# Side-chain edits in a minibinder against acyl-CoA-binding protein

A helical phenylalanine of acyl-CoA-binding protein stood out at the target site, with two helices of an 81-residue minibinder converging on its ring. All structures and effects on binding were predicted computationally rather than measured.

Target: MSDQSAFERARAESQSLPSKPDNMTLLKLYSLYKQGSEGDVTAERPGGFDFVGAAKYDAWAALKGKPQAEAQGEYVALVEQLKGG

Starting design: GLSEEDEEDAQLMLAYFQQQLQKFIKIGKADKKKFRELLPEIFEEFEQMRKVVREKYGDDPEASKEVEQFYNDLLEFAKKQ

Structure prediction before any mutation:
């Protein structure tokens, strides 16, 4: 059950987690945050050897069509899981 | 050392290459001819990864270790095809 206050709280808490998330979890946090806050990606995929940009784009684009409220709920759940260690 | 933003970016780049390695292994298992056709581009991309880590994230020993492991895994898989 998503809640804008819970989403904002989870964002703040994600910046002070007890341990650093692994690479794939960090990317999942990024993508769920973007989908929850902005909806579907609208920018173009970056070209060249912009590997960070490609990772961010591909992860966000994979969530295309997911309602913002659902992405917010998934984001909150993931942050809560990471807080528990 | 690296800033917090640079450490996060390094992790995201490593996530990208973890996904790329899994994708290319899946292709190689399913369609060896296609894998061989893509191989020059695959290795060029992984060589650029190694260059970026050396030049931009060289102070992060974990990133360096993971990058070399991804490259070695690709190389060993390619030898078996």
């Amino acid at each position: 059950m998503s809640d804008q206050s819970a989403f904002e709280r989870a964002r703040a808490e994600s910046q002070s987690l007890p341990s650093k998330p692994d690479n794939m979890t960090l990317l999942k946090l990024y993508s769920l945050y973007k989908q929850g806050s902005e909806g579907d990606v609208t920018a173009e995929r970056p070209g060249g050897f912009d590997f960070v940009g490609a990772a961010k784009y591909d992860a966000w684009a994979a969530l295309k069509g997911k309602p913002q409220a659902e992405a917010q709920g998934e984001y909150v759940a993931l942050v809560e899981q990471l807080k528990g260690g | 050392g690296l800033s917090e933003e640079d450490e996060e970016d390094a992790q995201l780049m490593l996530a990208y290459f973890q996904q790329q390695l899994q994708k290319f292994i899946k292709i190689g298992k399913a369609d060896k001819k296609k894998f061989r056709e893509l191989l020059p581009e695959i290795f060029e991309e992984f060589e650029q990864m190694r260059k970026v880590v050396r030049e931009k994230y060289g102070d992060d020993p974990e990133a360096s270790k993971e990058v070399e492991q991804f490259y070695n895994d690709l190389l060993e898989f390619a030898k078996k095809q």

That phenylalanine was F51. Binder helix 1 ran from it across target V52, L26 and L27 to a polar edge at K20 and N23. Helix 2 met target F49 and F51, and helix 3 reached N23. Each variant was built on the working design, the best up to that point. Edits always refer to binder residues.

## 1. E66→A

E66→A vs. the working design, in predicted binding: advantage to the working design. The helix 3 glutamate had hydrogen-bonded to target N23, which alanine could not do. Binder E8 also left target L26.

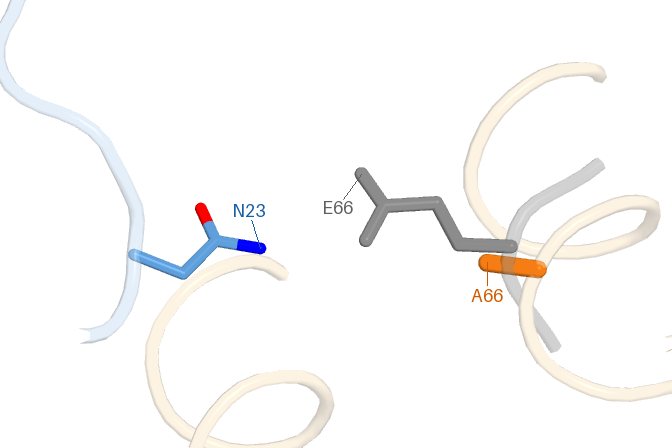
E66→A near target N23, with the old side chain gray, the new one orange and target residues blue. In every panel, a dashed line is a polar contact in that particular model; the description keeps to bonds found in a majority of the models.

## 2. L12→F

L12→F was a predicted improvement on the working design and was carried forward. The helix 1 leucine had lain against target L26, L27, V52 and K56. Phenylalanine kept these neighbours and reached Y30, suggesting that the ring filled this largely hydrophobic pocket better.

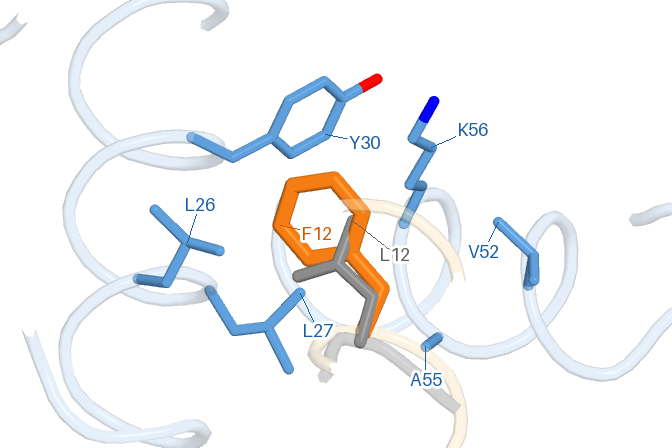
L12→F among target L26, L27, Y30, V52 and K56.

## 3. L14→Y + F17→E

With L14→Y + F17→E, binding was expected to decrease sharply. Tyrosine pressed on target N23, which leucine had only grazed, while glutamate gave up the contact with target F51. Binder E8, D9 and A15 lost contacts too, including a D9 salt bridge to target K56. Neither edit could be blamed alone.

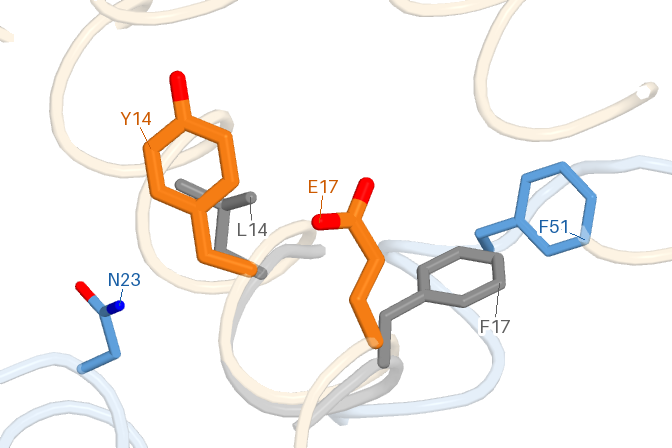
L14→Y + F17→E with target N23 and F51.

## 4. Y16→I

With Y16→I in place, the binder underperformed the working design by a wide predicted margin. Tyrosine had spanned target F51, A54 and A55; with isoleucine, the binder could not be placed reliably. A shorter, branched side chain probably could not cover that surface as a flat ring did.

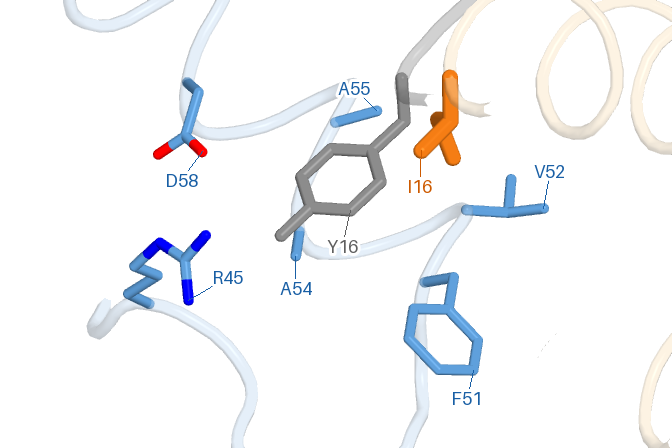
Y16→I beside target R45, F51, A54 and A55.

## 5. Q11→M + Q18→Y

Q11→M + Q18→Y vs. the working design: a large predicted advantage to the working design. Methionine stayed against target K20, N23 and L26 but lacked glutamine's hydrogen bonds to N23 and the P21 backbone. Tyrosine 18 retained target M24, and binder E8 lost L26. The missing bonds were a plausible cause, though not isolated.

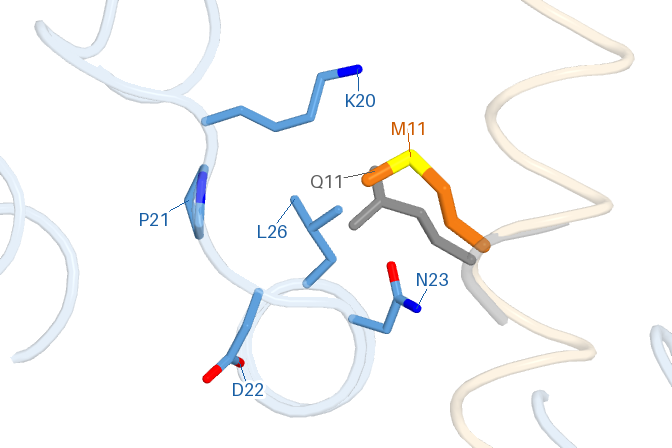
Q11→M beside target K20, P21, N23 and L26.

## 6. F12→G

F12→G was a severe regression in modelled binding. The ring had occupied the pocket lined by target L26, L27, Y30 and V52, and without it no dependable binding arrangement emerged. Glycine presumably left the pocket empty and may have loosened helix 1.

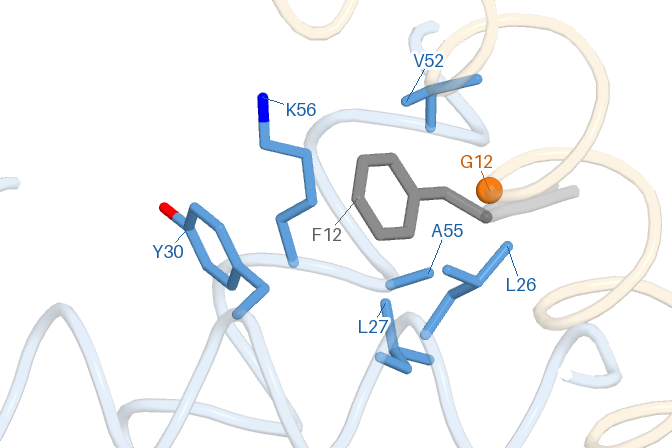
F12→G among target L26, L27, Y30, V52 and K56.

## 7. M13→F + A15→G

Binding was expected to fall steeply after M13→F + A15→G. Position 13 still met target F51, but glycine only brushed target N23, M24 and L27, where alanine had sat snugly. The lost methyl group may have mattered, although the added bulk at 13 could have contributed.

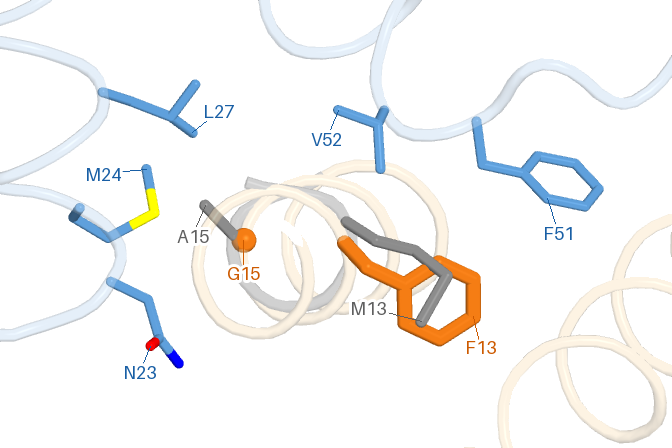
M13→F + A15→G with target N23, M24, L27, F51 and V52.

## 8. E8→K

With E8→K, the binder roughly matched the working design in predicted binding, and the edit was not kept. Both side chains leaned on target L26, so the contact probably depended on their aliphatic stems rather than their charge.

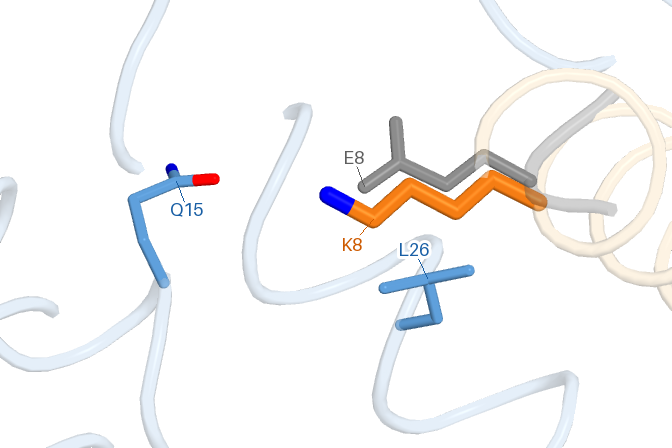
E8→K near target Q15 and L26.

## 9. F17→Y

F17→Y vs. the working design: the predicted advantage lay with the working design. Unlike phenylalanine, tyrosine did not stay against target F51, and binder E45 lost F51 as well. The added hydroxyl may have disturbed neighbouring side chains.

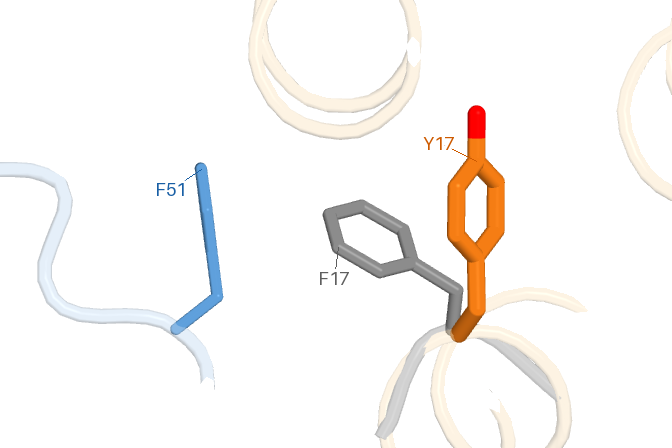
F17→Y beside target F51.

## 10. Q11→N + Q48→N

Q11→N + Q48→N was a predicted regression. Asparagine 11 kept target L26 and hydrogen-bonded to K20, but no longer to P21 or N23, perhaps for lack of reach. Position 48 retained target F49 and F51, while binder E8, D9 and E45 lost interactions. The edits' shares could not be separated.

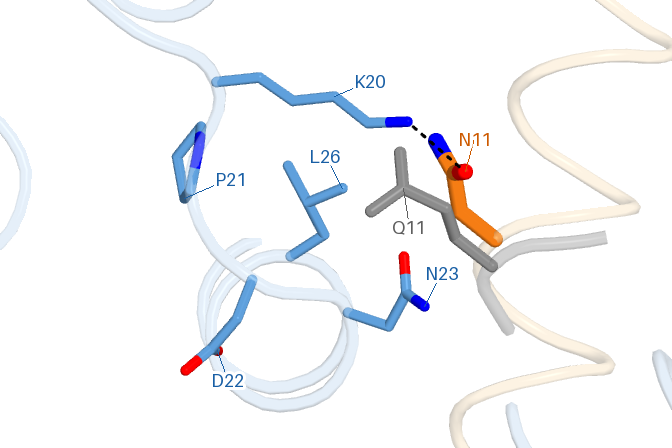
Q11→N beside target K20, P21, N23 and L26.

## 11. F17→A + Q19→I

With F17→A + Q19→I, binding was expected to increase, and both edits entered the working design. Isoleucine replaced glutamine against target M24, plausibly a better hydrophobic match. Alanine relinquished target F51, and the salt bridge from binder D9 to target K56 disappeared. Neither interaction was therefore essential, and losing F51 at position 17 seemed insufficient to explain variants 3 and 9.

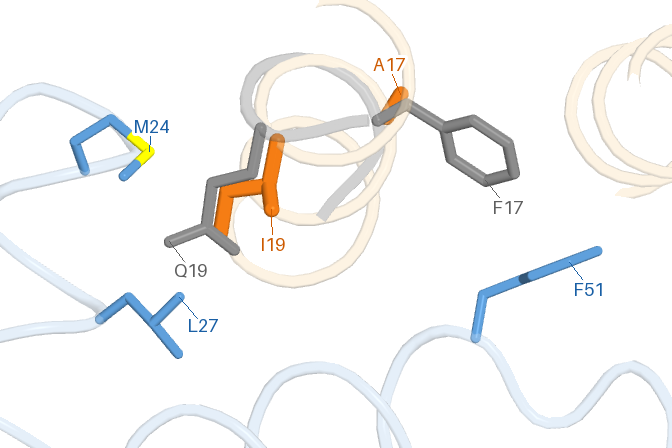
F17→A + Q19→I with target M24, L27 and F51.

## 12. M13→V + V52→E

With M13→V + V52→E in place, the binder was predicted to outperform the working design, and both edits were retained. Valine 13 kept target F51, whereas glutamate 52 on helix 2 exchanged firm F51 contact for glancing contact with target F49, F51 and V52. Binder L14 settled against target N23, and Y16 gained a hydrogen bond to target R45. A small repositioning may have helped, but neither edit was tested alone.

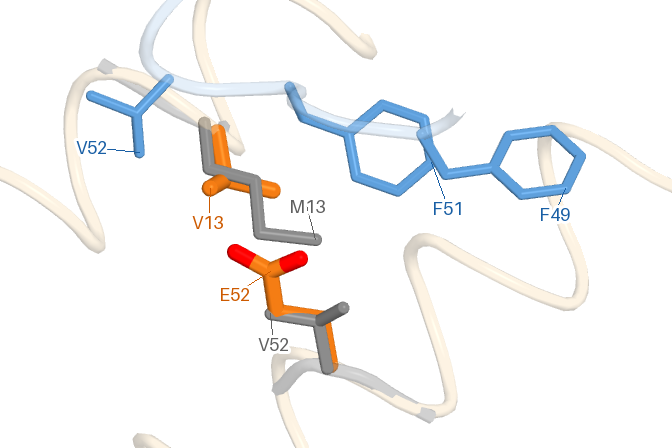
M13→V + V52→E with target F49, F51 and V52.

## 13. E47→K + V67→A

E47→K + V67→A vs. the working design: a predicted near tie, and neither edit was adopted. These positions, on helices 2 and 3, had no lasting target contact before or after. Binder L14 lost target N23 and E44 lost target F49, at no evident cost.

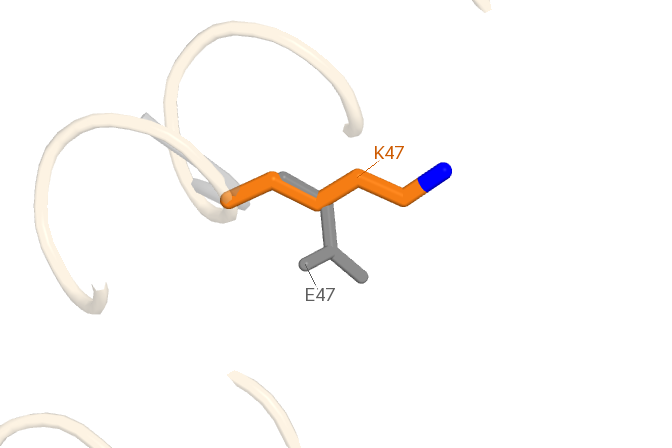
E47→K, with no target residue close enough to be drawn.

## 14. D9→N + I42→M

D9→N + I42→M brought essentially no change in computed binding and was set aside. Asparagine rested on target V52 as aspartate had, suggesting that the charge was dispensable. Position 42 on helix 2 made no sustained target contact in either form.

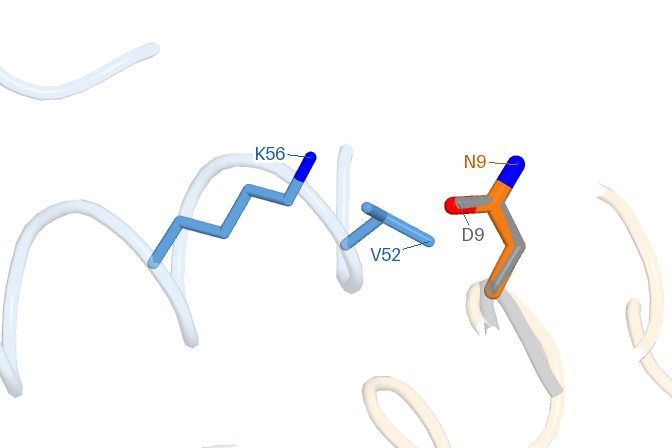
D9→N near target V52 and K56.

## 15. A15→L + E66→H

Binding was expected to drop markedly with A15→L + E66→H. Alanine had fitted against target N23 and L27, and glutamate had hydrogen-bonded to N23; the variant could not be positioned with confidence. Leucine may have crowded a tight spot, but replacing E66 had already been costly in variant 1.

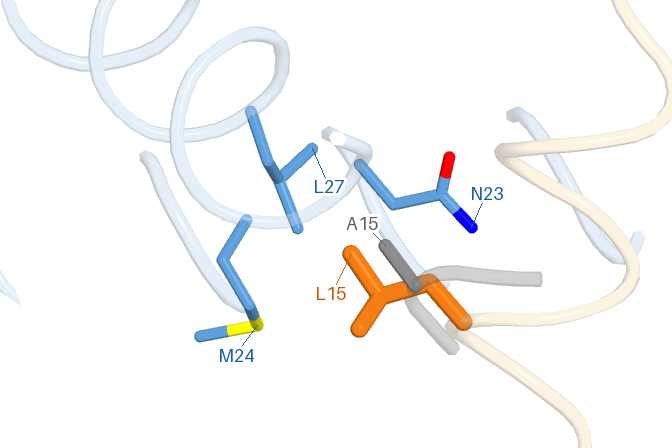
A15→L beside target N23, M24 and L27.

## 16. E8→V + D9→H

With E8→V + D9→H, the binder about matched the working design in predicted binding, and the pair was not retained. Position 8 still touched target L26 and position 9 target V52. Both contacts again seemed tolerant of different chemistry.

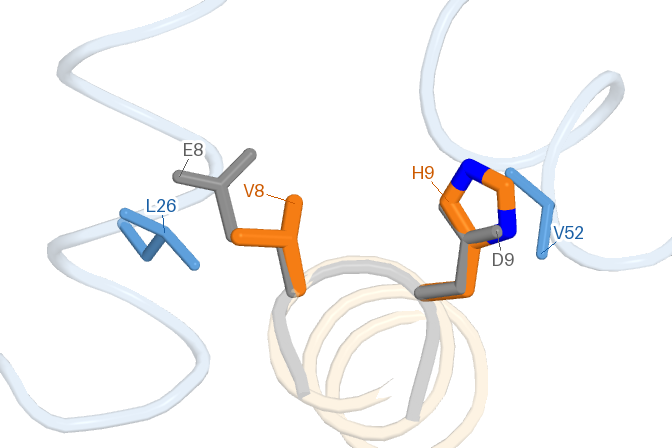
E8→V + D9→H with target L26 and V52.

## 17. L14→N + A15→Y

L14→N + A15→Y vs. the working design: a large predicted advantage to the working design. Both original residues had met target N23, and A15 also L27. The variant yielded no trustworthy arrangement on the target. Tyrosine was probably too large for alanine's space, though a cost from asparagine could not be excluded.

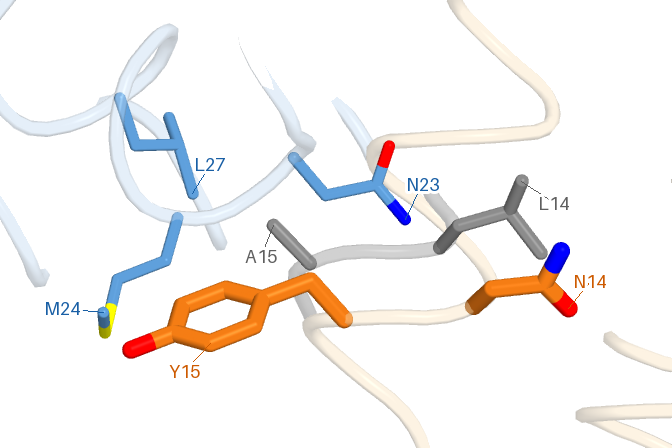
L14→N + A15→Y with target N23, M24 and L27.

## The resulting design

The best design was variant 12, carrying L12→F + M13→V + F17→A + Q19→I + V52→E. Its interface was modelled with confidence, and its predicted binding far exceeded that of the starting design.

Final design: GLSEEDEEDAQFVLAYAQIQLQKFIKIGKADKKKFRELLPEIFEEFEQMRKEVREKYGDDPEASKEVEQFYNDLLEFAKKQ

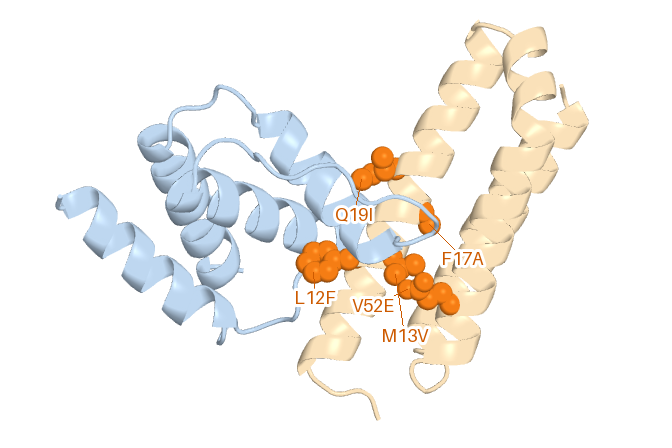
The whole final complex, with the target pale blue, the binder pale orange and side chains differing from the start as orange spheres.

## What the predictions favored

The predictions favored aromatic side chains at two helix 1 positions: phenylalanine at 12, in the pocket by target L26, L27 and Y30, and tyrosine at 16, across target F51, A54 and A55. Between them, alanine appeared to suit position 15, where smaller and larger replacements all fared badly, although always alongside another edit. At the polar edge, they favored binder Q11 bonding to target P21 and N23, and binder E66 bonding to N23.

Isoleucine at 19 against target M24, valine at 13 against target F51, alanine at 17 and glutamate at 52 were favored as parts of pairs. Helix 2 completed the cover of target F49 and F51, while binder positions 8 and 9 tolerated varied size and charge. The predictions argued against shrinking the side chains at 12 or 16, adding bulk at 15, placing tyrosine at 17, or giving up the hydrogen bonds to target N23.